The target is a C-type lectin domain-containing protein from Cellia.

Target sequence: MLAMEVHGRRYTAYHRPADFFQAWQQCRLMGGQLAPIESEQENSQVVAAIRAVGDLRQQWIIGGTDVGFDGNFLWIGLNQQINYANFFDGEPNNHNGGEDCLTIGIAGTDKWNDIPCHHRQIGFVCAFTD

Starting binder: MKEFIKENEEYVKKNPPFSPNDHVIILLLFLKEYIRMLIREWEAAGGGDADPELKELIERLMKILMKFSDKVKAGEKLDPKDLINDIKKAQ

Predicted complex (target, then binder):
């Protein structure tokens, strides 16, 4: 069995319509954070959490955002620039349409997309360290 | 501009429990939207040097945004008042 770096996170998806800021607040209120994804293993755990309450034919908000105009995303709960990336082919497309916030589930895949931060999605994913 | 700062302060107050660094990140995202709005106004005015005061404001706000974005990414502990003060001085 492989030696994997494990951050001790548990992921839970919530089928609650929200924009990025609302999702962020909801995760904080529940004692967690909007989901960071730092490995392929964590991405699979997020997908599994989503499948418990919905599916990837819809996009789900995760904790990545671009706070500058440089296309470099960070995980808001960690204050860390994203190193492991799982963007859908051609994303992020940082055209000046204001797509600064991340989702997972574009085109039925487990890949990430950037969307406007005020765009509501049908749900979001939180991470907890129990 | 004062409306942008006020709206952000009300948002953070209404939506606890955001940390000081969370507040800075939210401010940066709001500032990005404000800058985009100003760019649209600048383009509508004819772009280039058609409204040089607006162009200079956009440039000053962009510098502030880049400065604090870099600080967040470097893991610095930030006080949202510092960002707010810089924005106020740029106006």
């Amino acid at each position: 069995m492989l030696a994997m770096e494990v951050h001790g996170r548990r992921y839970t998806a919530y089928h609650r319509p929200a924009d990025f800021f609302q999702a962020w607040q909801q995760c904080r209120l529940m004692g967690g954070q909007l989901a960071p994804i730092e490995s392929e293993q964590e991405n699979s755990q997020v997908v599994a959490a989503i499948r418990a309450v919905g599916d990837l034919r819809q996009q789900w908000i995760i904790g990545g955002t671009d706070v500058g105009f440089d296309g470099n995303f960070l995980w808001i709960g960690l204050n860390q620039q994203i190193n492991y990336a799982n963007f859908f082919d051609g994303e992020p497309n940082n055209h000046n349409g204001g797509e600064d916030c991340l989702t997972i589930g574009i085109a039925g895949t487990d890949k990430w997309n950037d969307i406007p931060c005020h765009h509501r999605q049908i749900g979001f994913v939180c991470a907890f360290t129990d | 501009m004062k409306e942008f700062i006020k709206e952000n302060e009300e948002y953070v107050k209404k939506n606890p429990p955001f940390s000081p660094n969370d507040h800075v990140i939210i401010l940066l995202l709001f500032l990005k939207e404000y800058i985009r709005m100003l760019i649209r106004e600048w383009e509508a005015a004819g772009g280039g040097d058609a409204d040089p005061e607006l162009k200079e404001l956009i440039e000053r706000l962009m510098k502030i945004l880049m400065k604090f974005s870099d600080k967040v990414k470097a893991g610095e502990k930030l006080d949202p008042k510092d960002l707010i003060n810089d924005i106020k001085k740029a106006q």

Every structure and every effect on binding described here comes from computation, with nothing measured by experiment.

## Trial 1: D22F

In binder helix 2, D22 rests against target W24 and forms a salt bridge with target R28. What does D22F do to the starting design?

The modelled interface deteriorates sharply, and the starting design remains the incumbent. The variant has no reliable placement on the target. Phenylalanine might suit a neighbouring tryptophan, but the lost charge pair and added bulk probably outweigh that.

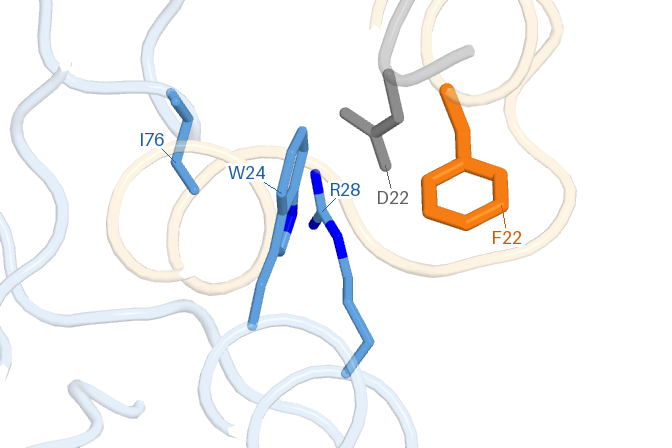
D22F laid onto the starting pose, with the old side chain gray, the new one orange and target W24, R28 and I76 blue. Dashes in these pictures mark polar contacts in a single prediction; the discussion ignores those that don't recur across predictions.

## Trial 2: P17V

Binder loop residue P17 lies against target R28 and L29. How does P17V compare?

It is expected to be a stronger binder and becomes the incumbent. V17 keeps both partners, while binder M66 gains contact with target G68 and D70, and binder Y11 eases away from target F21. Replacing the rigid proline may let the binder settle more comfortably.

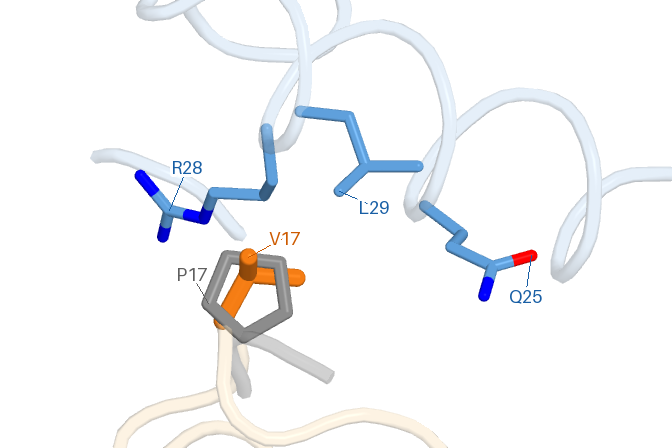
P17V beside target Q25, R28 and L29.

## Trial 3: R36D+K73M

Binder R36, in helix 2, pairs with target D100 and touches target F69 and G98. Binder K73, in helix 3, pairs with target D70, hydrogen-bonds to the target N72 backbone and touches target L74. What follows from R36D+K73M?

The pair is expected to hurt greatly and is dropped. No dependable bound arrangement emerges. Both substitutions remove positive partners for target acids, a likely cause, though this trial cannot separate their shares.

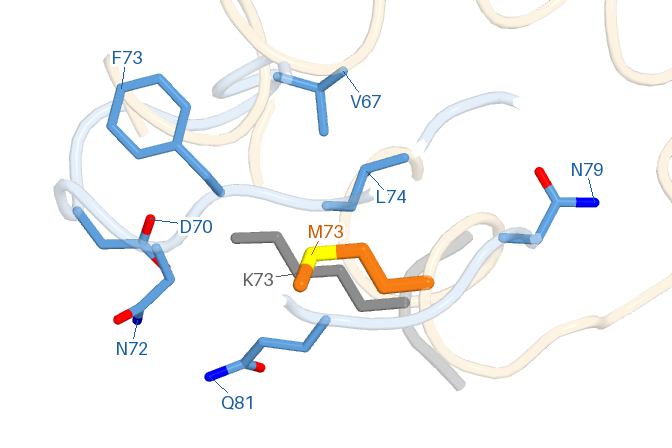
K73M overlaid on the incumbent's pose, near target D70, N72 and L74.

## Trial 4: K32R+K73R

Binder K32, in helix 2, bridges target D66 and D100, hydrogen-bonds to the target backbone at D66 and G68, and lies along target V67 and F69. Binder K73 engages target D70, N72 and L74. How does K32R+K73R fare?

It is expected to be a much weaker binder, so the incumbent stays. R32 keeps the target D100 bridge and D66 backbone bond, but loses the D66 bridge and G68 bond. R73 now pairs with both target D66 and D70. Arginine's broad tip may fit poorly where K32 sat, although neither substitution is tested alone.

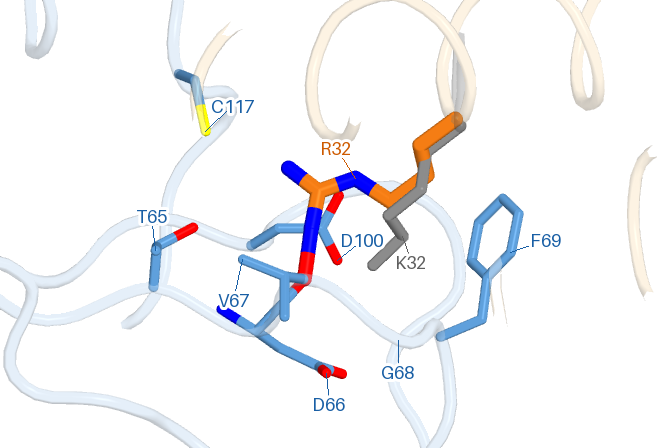
K32R among target D66, G68, F69 and D100.

## Trial 5: D22E+F30M+M66E

Binder D22 meets target W24 and R28, binder F30 in helix 2 touches target F21, and binder M66 in helix 3 touches target G68 and D70. What is the effect of D22E+F30M+M66E?

Predicted binding is about unchanged, and the incumbent is kept. E22 preserves the salt bridge and adds a hydrogen bond to target W24, while M30 and E66 make no lasting contact. Either the lost packing matters little, or gains and losses cancel.

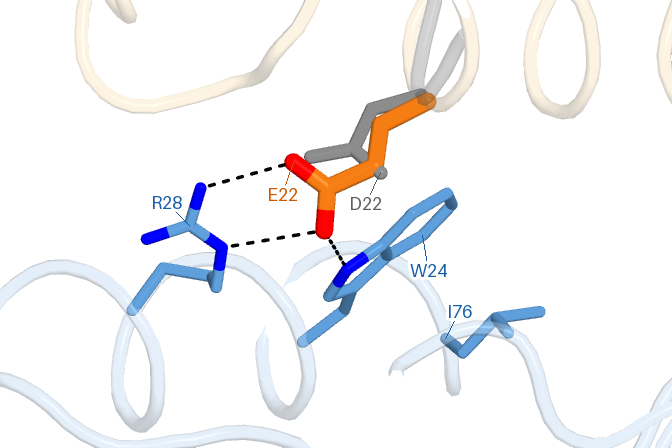
D22E with target W24, R28 and I76.

## Trial 6: D22Q+L65E+V72S

Binder D22 pairs with target R28 beside W24. In binder helix 3, L65 covers target G68 and F69, while V72 grazes target L74 and N79. Does D22Q+L65E+V72S help or hurt?

It is expected to hurt severely and is set aside. The variant cannot be placed with confidence. Plausibly, neutral glutamine gives up the salt bridge while glutamate brings charge onto a nonpolar patch, but the individual effects are unresolved.

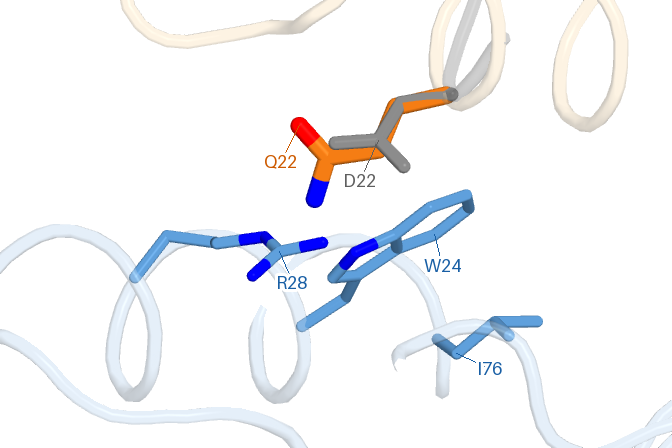
D22Q superimposed on the incumbent's pose, with target W24, R28 and I76.

## Trial 7: K32Y+L65M

Binder K32 bridges target D66 and D100 and, like binder L65, touches target G68 and F69. What happens with K32Y+L65M?

The modelled interface deteriorates greatly, leaving the incumbent in place. There is no trustworthy pose from which to read contacts. A bulky, neutral ring seems a poor replacement for an amine between two acids, though methionine may also contribute.

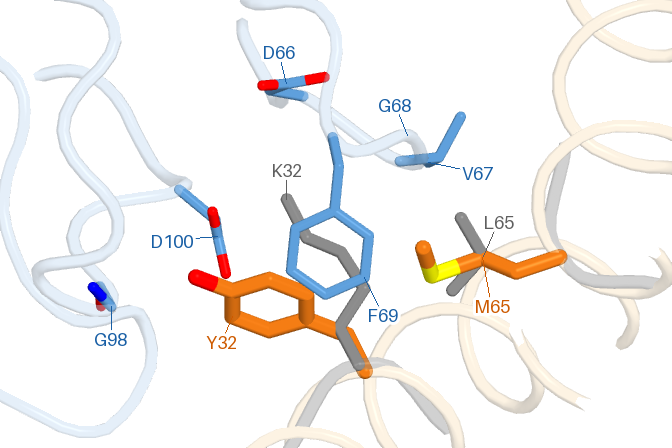
K32Y+L65M laid onto the incumbent's pose, near target D66, G68, F69 and D100.

## Trial 8: Y11R+I25V+K32R

Binder Y11, in helix 1, brushes target F21 and Q25. In binder helix 2, I25 nestles against target W24, V67 and I76, and K32 bridges target D66 and D100. Where does Y11R+I25V+K32R stand?

It is expected to be a far weaker binder and is discarded. Its bound position is uncertain. K32R is shared with trial 4, which casts suspicion on it, but the smaller valine or the new charge at position 11 could matter too.

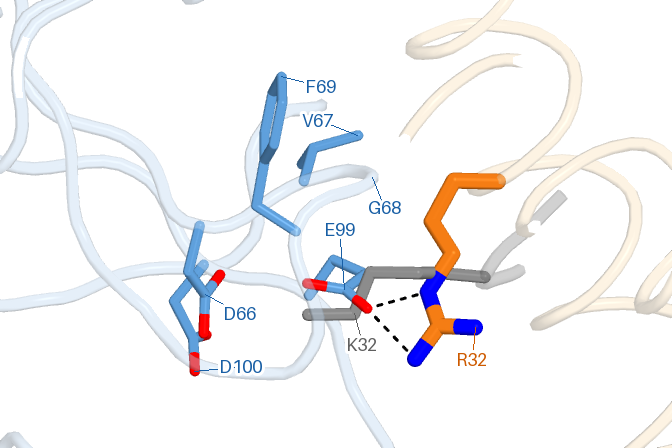
K32R near target D66, F69, E99 and D100.

## Trial 9: K32Q

Binder K32 offers charge to target D66 and D100 and hydrogen bonds to the nearby target backbone. What does K32Q do alone?

This substitution is expected to hurt badly, and lysine stays. No convincing complex is predicted. Glutamine can donate hydrogen bonds but is shorter and neutral. Together with the arginine and tyrosine variants, this suggests that the site needs lysine's combination of charge, reach and compact tip.

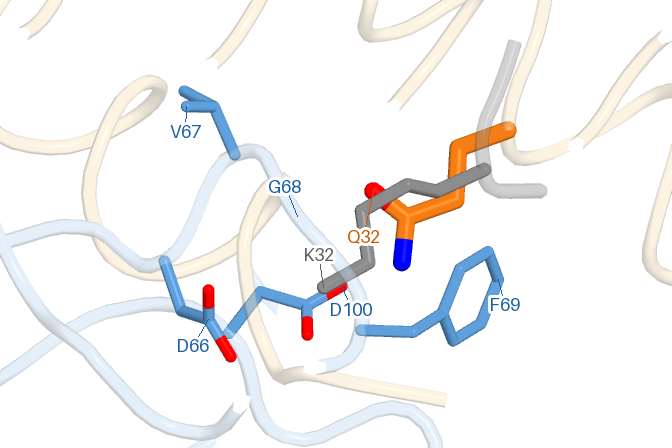
K32Q overlaid on the incumbent's pose, among target D66, G68, F69 and D100.

## Trial 10: N15T+L65V

Binder loop residue N15 hydrogen-bonds to target Q25, and binder L65 sits against target G68 and F69. What comes of N15T+L65V?

The modelled interface improves, and both substitutions join P17V in the incumbent. T15 and V65 keep the same partners, while binder L28, L29 and K32 lose contact with target V67. These contacts do not explain the gain, and neither substitution can be credited alone.

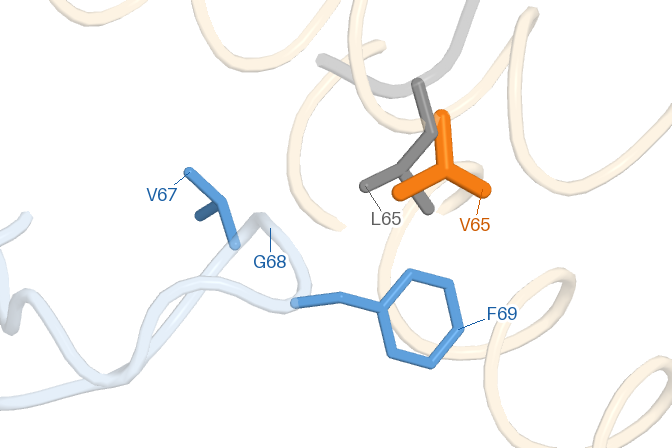
L65V beside target V67, G68 and F69.

## Trial 11: Y11F+V65M+K73E

Binder Y11 now hydrogen-bonds to the target F21 backbone, binder V65 touches target G68 and F69, and binder K73 pairs with target D70. How does Y11F+V65M+K73E compare?

A much weaker binder is expected, so the incumbent holds. The prediction settles on no reliable pose. Repulsion between E73 and target D70 is a likely factor, though the lost hydroxyl and longer methionine may add to it.

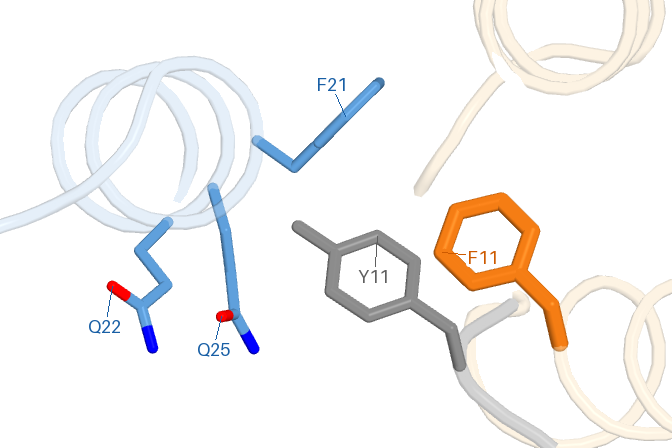
Y11F superimposed on the incumbent's pose, near target F21, Q22 and Q25.

## Trial 12: R36D

Binder R36 runs along target G97 and G98 and forms a salt bridge with target D100. What does R36D do by itself?

The modelled interface deteriorates steeply, and arginine is retained. New contacts cannot be assigned reliably, but the reversal probably turns attraction to target D100 into repulsion. This substitution could have been enough to cause the result of trial 3.

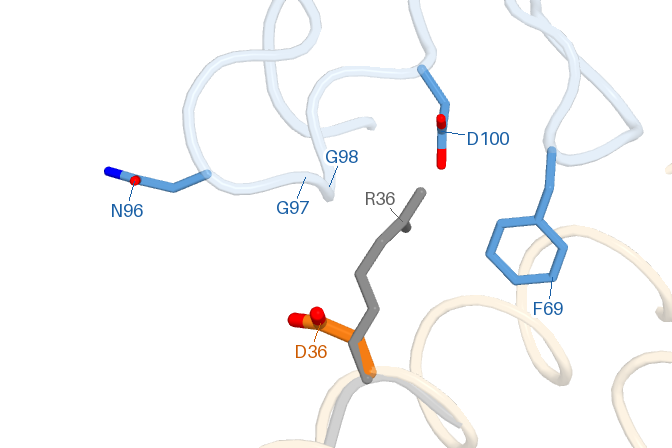
R36D laid onto the incumbent's pose, beside target F69, G97, G98 and D100.

## Trial 13: E33D+M66K+I87M

Binder E33, in helix 2, only skims target H118. Binder M66 now has no persistent target contact, nor does I87 in binder helix 4. What results from E33D+M66K+I87M?

The variant is expected to be a much stronger binder and becomes the incumbent. D33 lies near the like-charged target D100, and neither K66 nor M87 holds a target contact. Binder F18 gains target R28, while binder Y11 and T15 lose their hydrogen bonds to the target. The contacts do not account for so large a gain. Added positive charge might suit this acidic region, but no substitution is isolated.

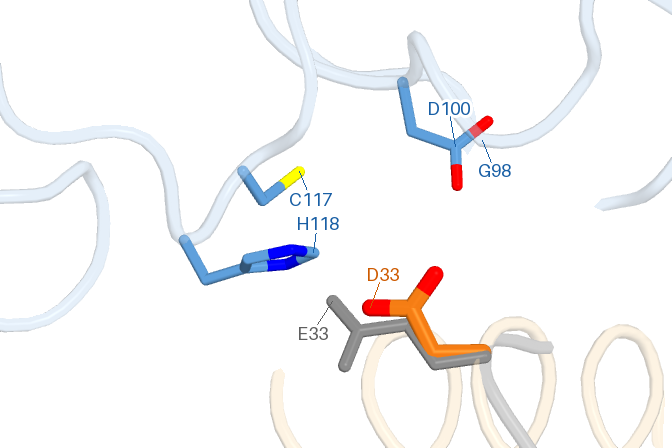
E33D with target G98, D100, C117 and H118.

## Trial 14: V72I

Binder V72, in helix 3, makes glancing contact with target V67 and L74. What does V72I bring?

The modelled interface holds roughly level, and valine stays. I72 still only brushes target L74, while binder V65 regains target G68. The position seems too peripheral for one extra carbon to matter.

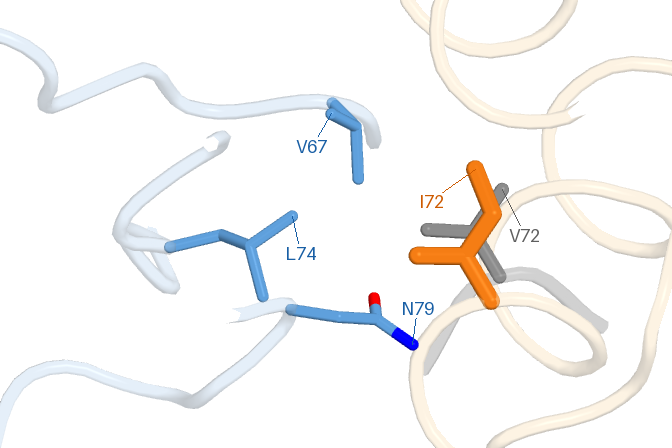
V72I near target V67, L74 and N79.

## Trial 15: L29Y+R36G

Binder L29, in helix 2, fits against target F21, T65 and C117, while binder R36 engages target G97, G98 and D100. How does L29Y+R36G fare?

The pair is expected to hurt greatly and is not kept. Y29 touches target F21, D100 and C117, G36 has no stable partner, and binder K32 loses its bridge to target D66. Removing arginine is probably costly, consistent with trial 12, and tyrosine may also disturb the lysine site.

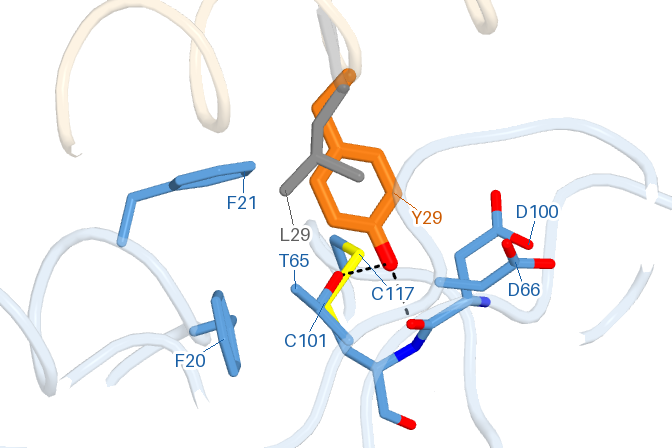
L29Y among target F21, T65, D66, D100 and C117.

## Trial 16: L29T+I35L

Binder L29 contacts target F21, T65 and C117, and I35, further along the same binder helix, leans on target F69. What is the effect of L29T+I35L?

It is expected to be a weaker binder, and the incumbent remains. T29 keeps target F21 and C117 but loses T65, while L35 still meets target F69. The smaller, polar threonine may fill its site less well, though L35 could share the cost.

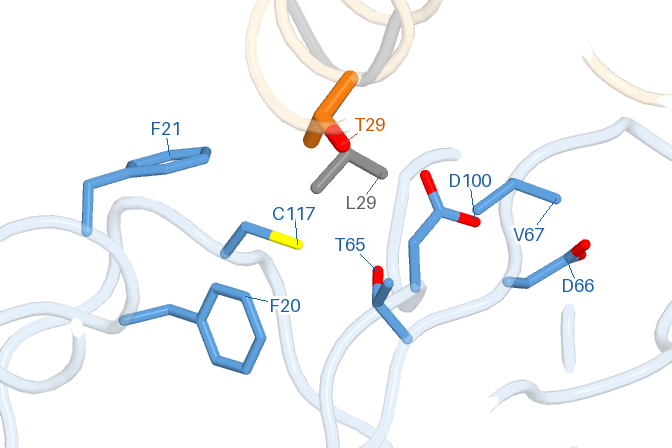
L29T beside target F21, T65 and C117.

## Trial 17: V17N+L29I

Binder V17 rests on target R28 and L29, while the binder's own L29 touches target F21, T65 and C117. Does V17N+L29I help or hurt?

The modelled interface deteriorates, and neither substitution is adopted. N17 keeps target L29 and hydrogen-bonds to target Q25 but loses target R28. I29 retains leucine's partners. Lost loop packing or isoleucine's different branching could be responsible.

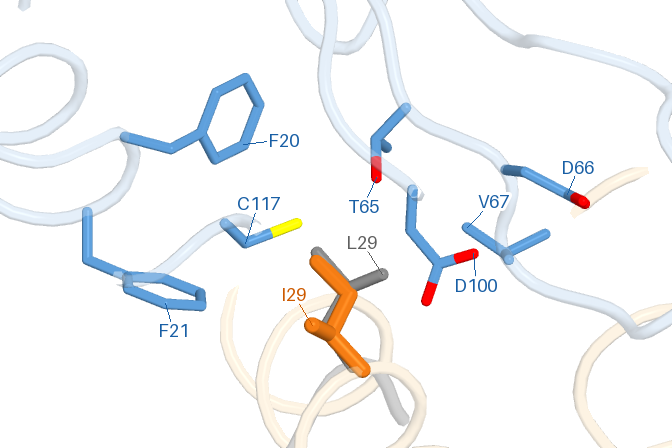
L29I with target F21, T65 and C117.

## What the predictions favor

The best design carries N15T+P17V+E33D+L65V+M66K+I87M, from trials 2, 10 and 13, and is expected to be a much stronger binder than the start.

Its sequence: MKEFIKENEEYVKKTPVFSPNDHVIILLLFLKDYIRMLIREWEAAGGGDADPELKELIERLMKIVKKFSDKVKAGEKLDPKDLINDMKKAQ

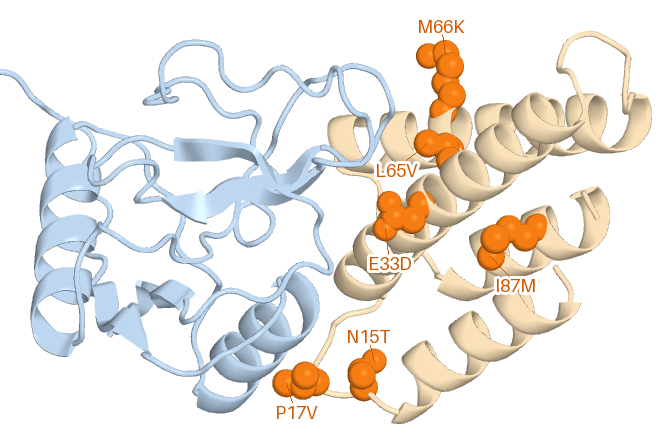
The whole final complex, with the target pale blue, the binder pale orange and side chains that differ from the start as orange spheres.

The predictions favor a binder whose helix 2 matches the target's charges. Single substitutions give the clearest support: lysine at binder position 32 for target D66 and D100, arginine at 36 for target D100, and an acid at 22 for target R28, where glutamate also appears tolerated. Lysine at 73, facing target D70, looks useful too, though it is only ever changed alongside other positions.

Around these charges, the favored model has nonpolar packing. Binder F18, I25, I26, L29 and F30 cover the region of target F21 and W24, while binder I35, M62 and V65 surround target F69. Valine is preferred to proline at binder position 17, and no variant replacing leucine at 29 matches its incumbent. N15T+L65V and E33D+M66K+I87M are best kept as sets, since their predicted gains cannot be divided among their members.

The predictions disfavor removing or reversing the paired charges. With less certainty, they also argue against arginine in place of binder K32, an aromatic ring at 29, and glutamate or methionine at 65.